The target is a peptidase C39 domain-containing protein from the Microgenomates group, and the sequence used may be one domain of a longer protein. C39 peptidases are best known as cysteine proteases that trim leader peptides from bacterial peptides during export.

Target sequence: MRRVRQITIYHCGPAVLEMLASFYHVTLYQDQLVKTGKAASKLHTHGMTIDDLALAASKTLPSNLQFWYKHNSTARELAEIVNVHQHPVGVEWQGVFEEEEDEDSGHYSIVTQISLENNLIIMADPYRRYAGKDRSFPLNFFEERWWDVNEVINPQTKKKQALKDFHSFFLIVDKQFSFPERLSMTRGY

The binder is a nanobody of 118 residues, a single antibody domain that usually meets its target through three loops, CDR1, CDR2 and CDR3. Residues are numbered straight along the chain, not by an antibody scheme.

Starting binder sequence: QVQLQESGGGLVQPGGSLRLSCAASGSLSNSLLVGWYRQVPGKERELVATIDKGGLKTFADSARGRFTISRGNAKNTVYLQMNNLKPEDTAVYYCWSVTLETPLEFTWGQGTQVTVSS

Predicted structure:
């Protein structure tokens, strides 16, 4: 998997998709992903949601690749995909951008290694100063930050609502790959 | 494999301070994460503080605002500055590191006792 830098502070989601696709030697472009995810008008205020990323992936990936996601997961489930299936996984979390920062911000990164036994998580982070240098955290530190709250428009009421993403992960896999049914993965588009 | 040796533990009164040192037998520059755990007898080891390769620090809630972690100039030493110590900080303190290998390599020191008592 190639490590890439997000092109702006708003492109962490597109950068994660670019990296995930590169695991299959597929090249995606971050600005194109914003357009195909229909997020251009809200990018600077709301960024891209997992649904926006799924939409962008559905329109840009080769026909043999598929975006999948799960909400309300566990670190054990994440570790199964990363360790047993040896696959990088995107996560939505409260990122850490500066030393000892108190204010958190919704962010996307890729989990490349995880150990429950040793309380360790290793991530490819597309944020400019960390791009190309994988980051390490205590797993329990990550788990406390493994959420985000997004403002979205309810498609039925057309009103703003808060959407909390909790313990969310996503990945791109070959369509011939089968997840164990007990993981209850959701296919994106 | 790098070996880790803690020092600086001892007996201190509540509200006092201690500085723990962790000396490595080699460079810690290749370590992904270095930090401190502590263990009270009969309990599991718990995280206190970590510092990553880039200098980013993390703290357990019990340590936040009272403890700080730093690297020494030679990059083979890590310090834990503990201020405003409380009786509940009484534990054996372990230095810990992880290096990116296949599989990951984890190293523990032998521990240093900290006792906070009047």
């Amino acid at each position: 998997m190639r490590r890439v830098r997000q092109i702006t502070i708003y492109h962490c989601g597109p950068a994660v998709l670019e990296m995930l696709a590169s695991f299959y030697h597929v090249t995606l472009y971050q600005d194109q992903l914003v357009k195909t995810g229909k997020a251009a008008s809200k990018l600077h205020t709301h960024g891209m949601t997992i649904d926006d990323l799924a939409l962008a992936a559905s329109k840009t990936l080769p026909s043999n690749l598929q975006f999948w996601y799960k909400h309300n997961s566990t670190a054990r489930e994440l570790a199964e995909i990363v360790n047993v299936h040896q696959h990088p996984v995107g996560v939505e979390w409260q990122g850490v951008f500066e030393e000892e920062e108190d204010e958190d911000s919704g962010h996307y990164s890729i989990v490349t290694q995880i150990s429950l036994e040793n309380n360790l998580i290793i991530m490819a982070d597309p944020y400019r100063r960390y791009a190309g240098k994988d980051r390490s955290f205590p797993l329990n530190f990550f788990e406390e930050r493994w959420w985000d709250v997004n403002e979205v428009i309810n498609p039925q009421t057309k009103k703003k609502q808060a959407l909390k993403d909790f313990h969310s992960f996503f990945l791109i896999v070959d369509k011939q790959f089968s997840f164990p049914e007990r993981l209850s993965m959701t296919r994106g588009y | 494999q790098v070996q880790l040796q803690e020092s600086g533990g001892g007996l201190v009164q509540p509200g006092g301070s201690l500085r723990l040192s962790c000396a490595a037998s080699g460079s810690l520059s290749n370590s992904l994460l270095v930090g401190w755990y502590r263990q009270v007898p009969g309990k599991e080891r718990e995280l206190v503080a970590t510092i990553d390769k880039g200098g980013l620090k993390t703290f357990a809630d019990s340590a936040r605002g009272r403890f700080t972690i730093s690297r020494g100039n030679a990059k083979n030493t890590v310090y834990l500055q503990m201020n405003n110590l409380k009786p509940e900080d009484t534990a054996v303190y372990y230095c810990w590191s992880v290096t990116l290998e296949t599989p990951l390599e984890f190293t523990w020191g032998q521990g240093t006792q900290v006792t906070v008592s009047s």

The starting design has no settled place on the target: the model does not put it reliably at any one site, so its contacts cannot be read residue by residue. Everything here, structures and binding effects alike, is a computational prediction, and no laboratory measurement stands behind it. Each round changes one or two residues of the current best design, the incumbent, and a mutation is kept only if the new design is predicted to bind better.

Round 1 tests Gly55Asp in CDR2. Glycine has no side chain, and with the incumbent unplaced, nothing can be said about what it touches. The mutation adds a negative charge to the loop. It is predicted to be neutral, and the incumbent stays. The new design is not placed reliably either, so the contacts offer no explanation.

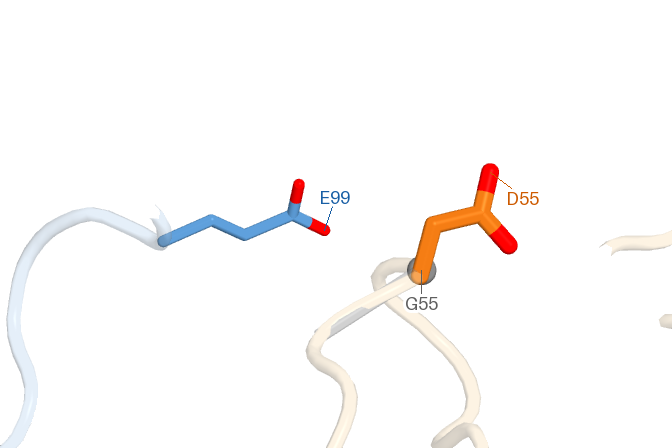
Close-up of Gly55Asp in CDR2, with the old side chain in gray, the new one in orange and target residue Glu99 in blue. These views use one predicted model apiece and draw its polar contacts as dashes; only those that persist from model to model count as bonds in the text.

Round 2 turns to Lys57Tyr, also in CDR2. The old residue is a long, positively charged side chain whose partners, if any, are unknown. The mutation swaps that charge for an aromatic ring. Predicted affinity is lower, and Lys57 is retained. With no dependable placement before or after, the loss cannot be tied to a particular contact.

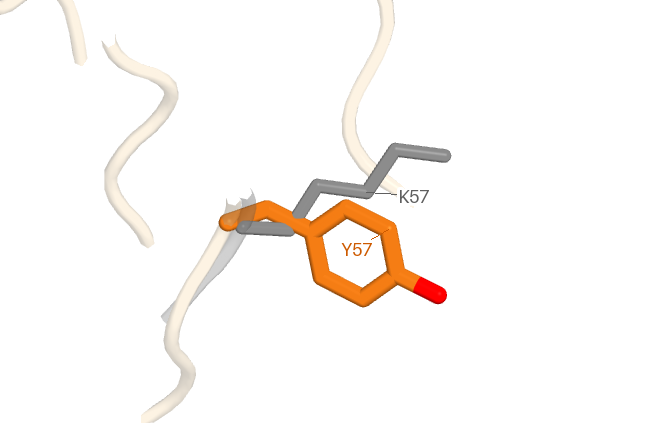
Close-up of Lys57Tyr, with the old binder laid onto the new pose; no target residue is close enough to be drawn.

Round 3 stays at the same position with Lys57His. Histidine is smaller than lysine and carries much less positive charge at neutral pH. The contacts of Lys57 are still unknown. This mutation is predicted to be deleterious, so the incumbent is unchanged. Tyrosine and histidine both give up lysine's full charge, which may be what costs them, but no reliable contact is available to support that.

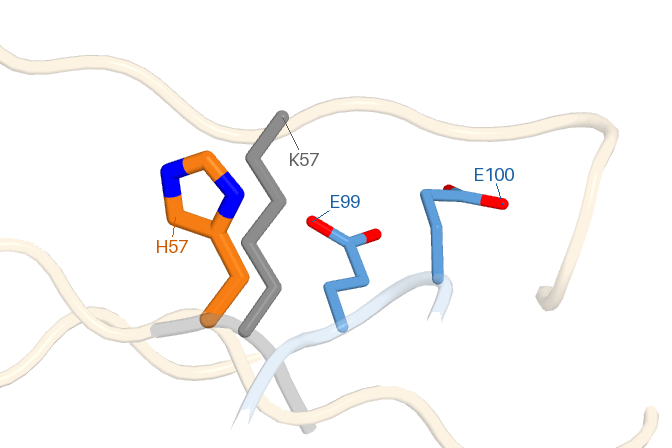
Close-up of Lys57His in CDR2, with target residues Glu99 and Glu100.

Round 4 moves to Lys53Gln, again in CDR2. It replaces a charged side chain with a neutral, polar one of moderate length, and the old residue's contacts are unresolved. Computed binding goes up, and the mutation is carried forward. The binder now has a readable position, in which Gln53 hydrogen-bonds to Lys133 in a target loop. A likely reason is charge: a lysine here would face another lysine, while glutamine can bond to it without repulsion.

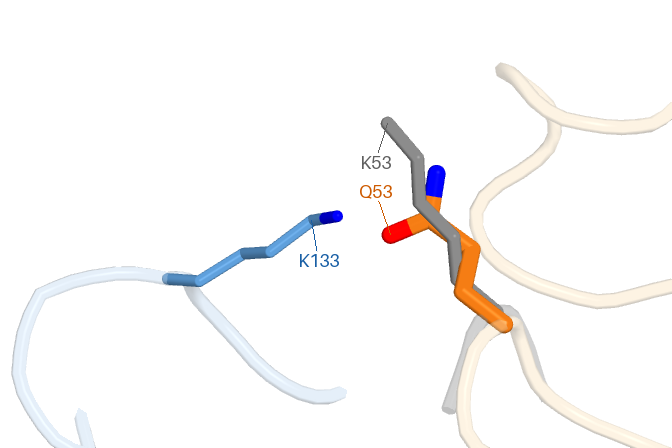
Close-up of Lys53Gln, with target residue Lys133.

Round 5 combines Leu33Ser in CDR1 with Leu104Asn in CDR3. In the incumbent, Leu33 lies against Ser136 and Phe137 on a target strand, and Leu104 is in contact with Gln113 and Ile122 on neighboring strand segments. Both mutations put a small or polar side chain where a greasy one was. The pair is predicted to be strongly harmful, and neither change is kept. The model no longer places the binder with any certainty. Losing two nonpolar contacts at once plausibly explains this, though the round cannot say which loss matters more.

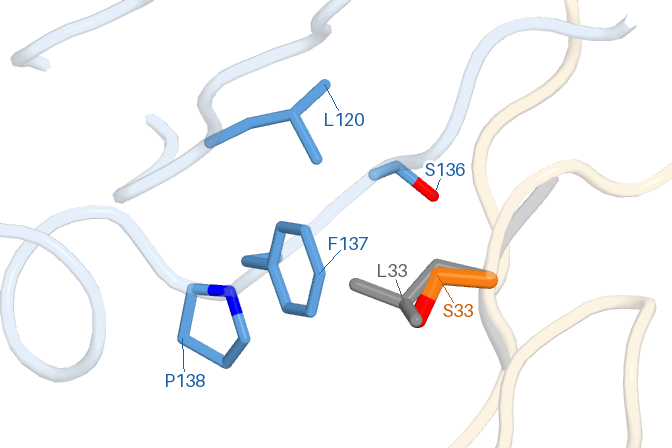
Close-up of Leu33Ser, the variant laid onto the earlier design's pose, with target residues Leu120, Ser136, Phe137 and Pro138.

Round 6 introduces Gly54Phe in CDR2, next to Gln53. The glycine makes no lasting contact with the target. The mutation puts a large aromatic side chain in its place. Predicted affinity is much higher, and Phe54 joins the incumbent. Its ring rests on Tyr130 and Lys133, while its backbone hydrogen-bonds to Arg129. Gln53 also changes partner, from Lys133 to the backbone of Asp134. The likely gain is the broad surface of the ring, which covers a part of the target that glycine left untouched.

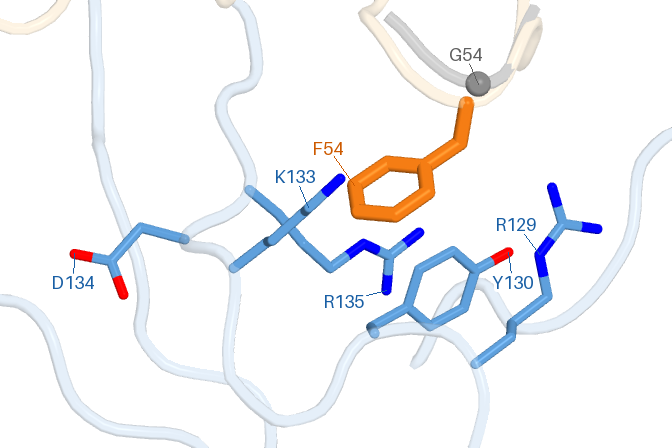
Close-up of Gly54Phe, with target residues Arg129, Tyr130, Lys133, Asp134 and Arg135.

Round 7 makes Thr58Ile, near the end of CDR2. Thr58 sits against Phe141, on a target helix. Isoleucine is slightly larger and lacks threonine's hydroxyl group. The mutation is predicted to be beneficial, and it is carried forward. Ile58 keeps the contact with Phe141 and adds Phe137 and Pro138. A fully nonpolar side chain probably suits this greasy patch better than one with a polar group.

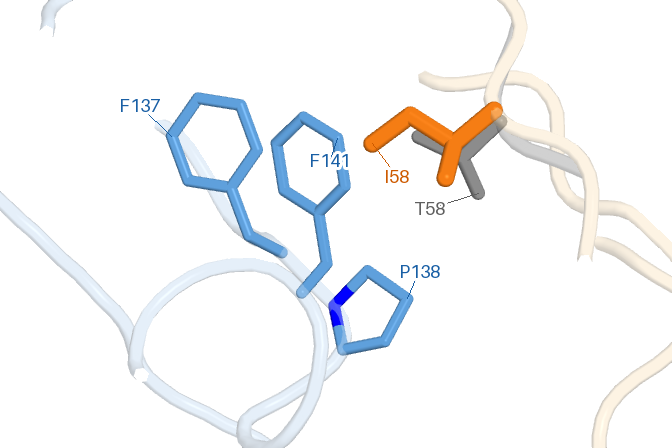
Close-up of Thr58Ile, with target residues Phe137, Pro138 and Phe141.

Round 8 pairs Leu33Tyr in CDR1 with Gly55Arg in CDR2. Leu33 again lies against Ser136 and Phe137, and Gly55 only grazes Glu99. One mutation enlarges a buried-looking contact; the other offers a positive charge near a negative one. Computed binding goes down sharply, and both are dropped. Tyr33 actually touches more of the target, reaching Leu120 and Pro138 as well, while Arg55 does no more with Glu99 than glycine did. The backbone hydrogen bond from Leu32 to Ser136 disappears. Perhaps the bulkier tyrosine disturbs this part of CDR1, but the two mutations are not separated, and the contacts alone do not account for so large a drop.

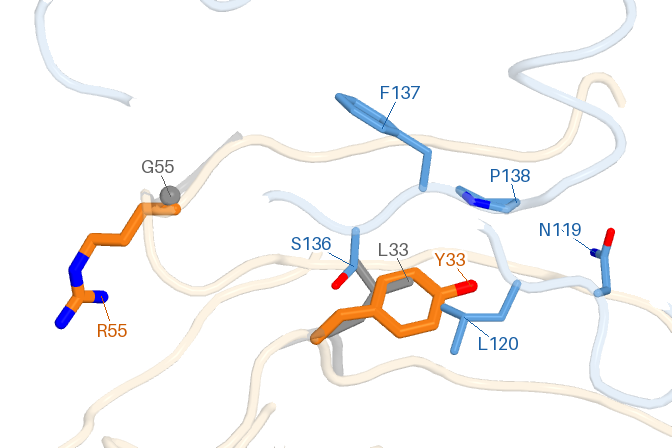
Close-up of Leu33Tyr/Gly55Arg, with target residues Asn119, Leu120, Ser136, Phe137 and Pro138.

Round 9 shortens a CDR3 side chain with Leu100Val. Leu100 has only marginal contact with Gln113 and Ile122. The mutation is predicted to be harmless but no improvement, so Leu100 stays. Val100 has no lasting contact with the target at all. That fits a position where the leucine was contributing little.

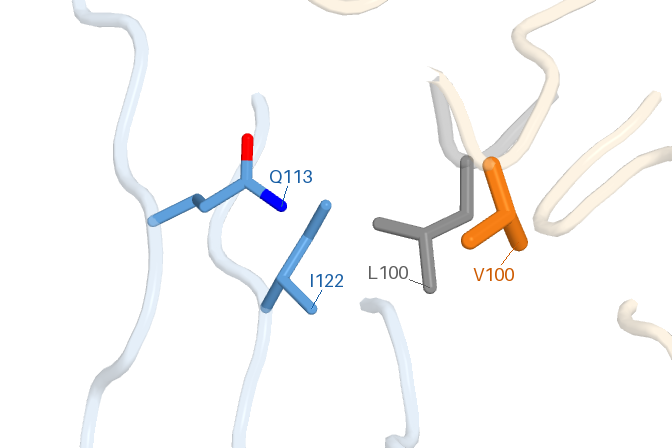
Close-up of Leu100Val in CDR3, with target residues Gln113 and Ile122.

Round 10 returns to CDR2 with Phe54Val. Phe54 covers Tyr130 and Lys133, and the mutation replaces its ring with a small branched side chain. Predicted affinity is lower, and the phenylalanine is kept. Val54 still meets Tyr130 but no longer Lys133, and the hydrogen bond from Gln53 to the backbone of Asp134 is gone. Valine is probably too small to cover both target residues.

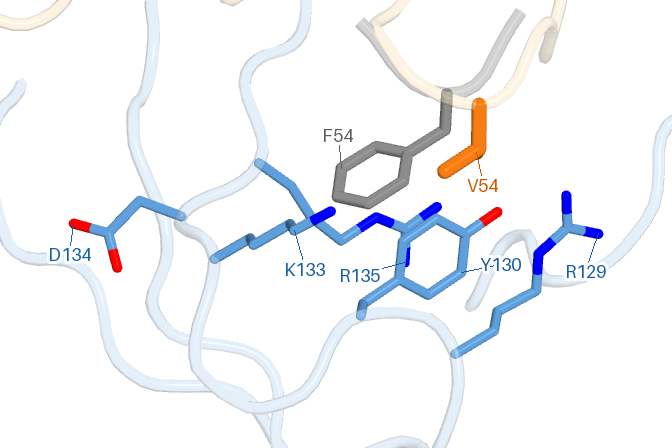
Close-up of Phe54Val, with target residues Arg129, Tyr130, Lys133, Asp134 and Arg135.

Round 11 tries Gln53Arg, one residue earlier. The Gln53 side chain hydrogen-bonds to the backbone of Asp134. Arginine is longer and brings back a positive charge. The effect is predicted to be neutral, and the incumbent stands. Arg53 keeps the bond to Asp134 and also lies along Lys133. The extra contact may be offset by placing two positive charges near each other.

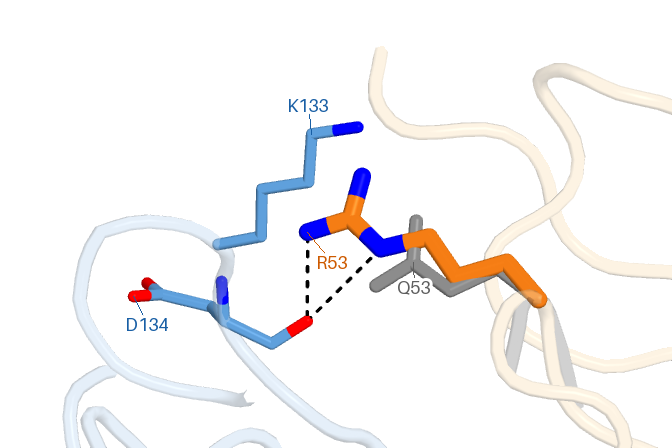
Close-up of Gln53Arg, with target residues Lys133 and Asp134.

Round 12 places a long, charged side chain at the start of CDR2 with Thr50Arg. Thr50 makes only slight contact with Pro138. The mutation is predicted to be highly deleterious, and it is not kept. Arg50 gains hydrogen bonds to both the side chain and the backbone of Ser136, and it rests on Pro138. Elsewhere, though, Tyr37 loses its hydrogen bond to Asn119, Leu47 comes away from Pro138, and the Leu32 backbone bond to Ser136 breaks. The likely cause is size: arginine wins its own contacts by displacing neighbors that already fit.

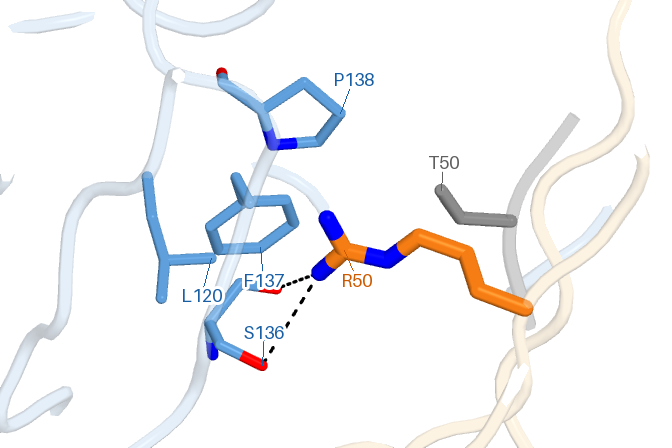
Close-up of Thr50Arg, with target residues Leu120, Ser136, Phe137 and Pro138.

Round 13 tests Phe54Ile, at the position where Phe54 spans Tyr130 and Lys133. Isoleucine is nonpolar and larger than valine, but has no ring. Computed binding goes down by a wide margin, so Phe54 remains. Ile54 keeps Tyr130 and loses Lys133, and Gln53 again loses its bond to the Asp134 backbone. As with valine, the missing aromatic surface is the probable reason. The contacts are the same as valine's, so they do not show why isoleucine is predicted to fare worse.

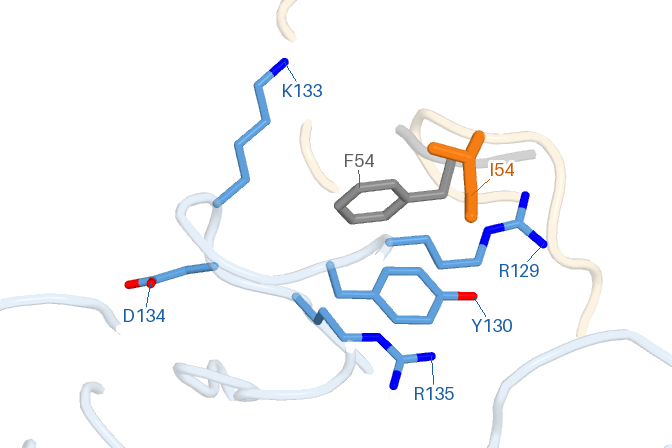
Close-up of Phe54Ile, with target residues Arg129, Tyr130, Lys133, Asp134 and Arg135.

Round 14 makes two CDR3 mutations together, Leu100Arg/Pro103Arg. Leu100 barely reaches Gln113 and Ile122, and Pro103 has no lasting contact. Both changes add positive charge. The pair is predicted to be helpful, and both mutations are carried forward. Arg100 hydrogen-bonds to Gln113 and forms a salt bridge with Asp134, whereas Arg103 still touches nothing steadily. Leu32 gives up its contact with Ile122 and its backbone bond to Ser136. The opposite charges of Arg100 and Asp134 offer a plausible reason for the gain, but Arg103 was never tested alone, so its share is unknown.

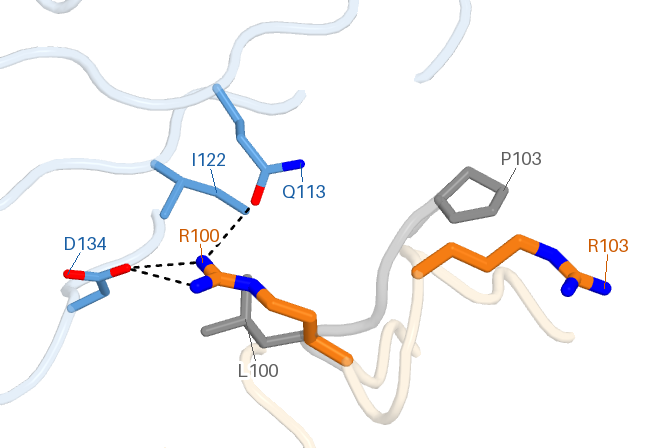
Close-up of Leu100Arg/Pro103Arg, with target residues Gln113, Ile122 and Asp134.

Round 15 examines Leu104Gln in CDR3. Leu104 lies against Gln113 and Ile122, and glutamine is of similar length but polar. Predicted affinity is far lower, and the leucine stays. Gln104 loses both partners and merely brushes Asn118. Arg100 also loses its hydrogen bond to Gln113, although Leu32 regains contact with Ile122. A polar side chain probably cannot replace leucine against a nonpolar residue such as Ile122.

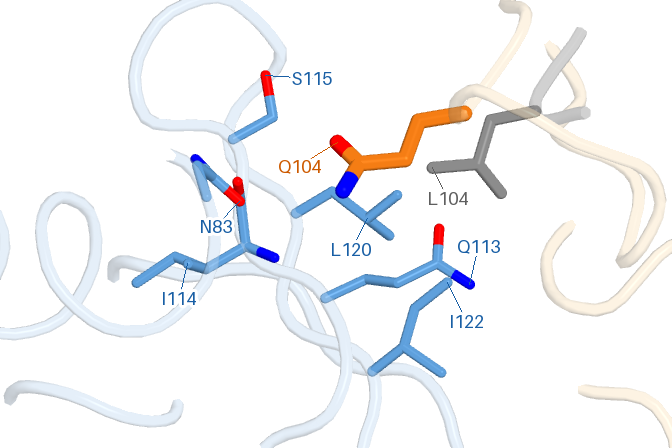
Close-up of Leu104Gln, with target residues Asn83, Gln113, Ile114, Ser115, Leu120 and Ile122.

Round 16 joins Leu32Thr in CDR1 to Phe106Asn in CDR3. Leu32 has slight contact with Ile122 and Ser136, while Phe106 covers Asn118 and Leu120. Both mutations trade nonpolar surface for polar groups. The pair is predicted to be harmful, and the incumbent is unchanged. Thr32 hydrogen-bonds to Ser136 and Asn106 to Asn118, but the contact with Leu120 is lost, as is the bond between Arg100 and Gln113. The new polar bonds may not repay the lost nonpolar contact; which mutation does the damage is unresolved.

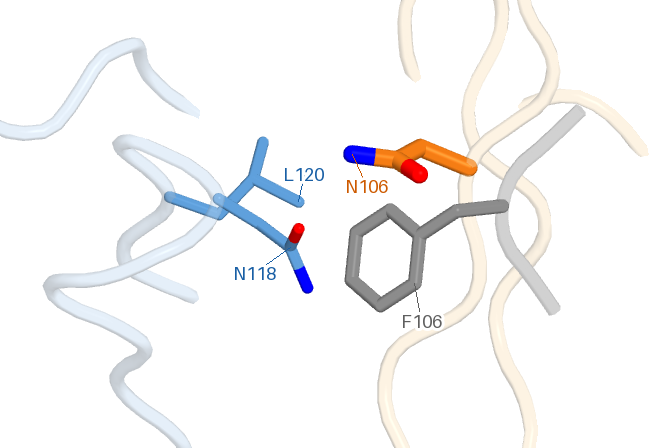
Close-up of Phe106Asn, with target residues Asn118 and Leu120.

The overall best design is therefore the one from round 14, carrying Lys53Gln, Gly54Phe, Thr58Ile, Leu100Arg and Pro103Arg. Its predicted affinity is far higher than that of the starting design, and its placement on the target is now modelled with confidence.

Final binder sequence: QVQLQESGGGLVQPGGSLRLSCAASGSLSNSLLVGWYRQVPGKERELVATIDQFGLKIFADSARGRFTISRGNAKNTVYLQMNNLKPEDTAVYYCWSVTRETRLEFTWGQGTQVTVSS

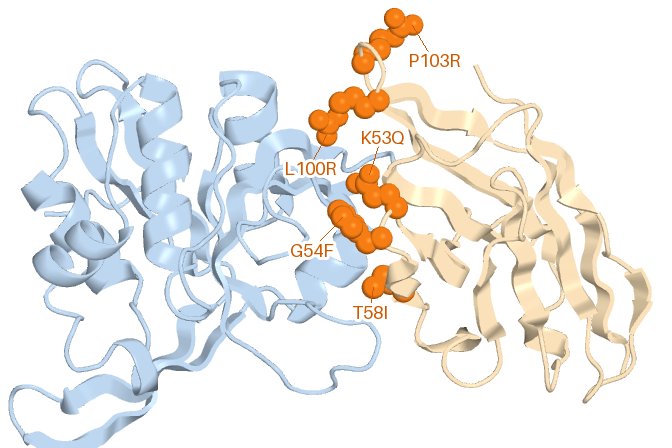
The whole final complex, with the target in pale blue, the binder in pale orange and the side chains that differ from the start as orange spheres.

For this target, the predictions favor a binder that pairs a nonpolar core with a few well-placed polar contacts. At position 54, they favor a large aromatic side chain over Tyr130 and Lys133: phenylalanine does far better than glycine, and both valine and isoleucine fall short. At 58, isoleucine is preferred to threonine beside Phe141. Leucine at 104 appears important against Gln113 and Ile122, since glutamine alone is costly there. Leu33, against Ser136, Phe137 and Pro138, and Phe106, against Asn118 and Leu120, look worth keeping too, but their replacements were tested only alongside other mutations.

Among the polar positions, 53 suits a side chain that can hydrogen-bond to the backbone of Asp134. Glutamine improves on the original lysine, and arginine is about as good as glutamine. Position 100 tolerates a smaller nonpolar residue without gain, while arginine, which can pair with Asp134, comes with an improvement shared with Arg103. Lys57 is best left alone on present evidence, although the reason is unclear.

The main things to avoid are polar replacements in the nonpolar core and bulk where the fit is already close. Thr50Arg shows that a residue can gain contacts of its own while the interface as a whole is predicted to suffer. One untested concern remains in the final design: the binder's Asp61 sits near the target's Glu144, and two like charges there are unlikely to help.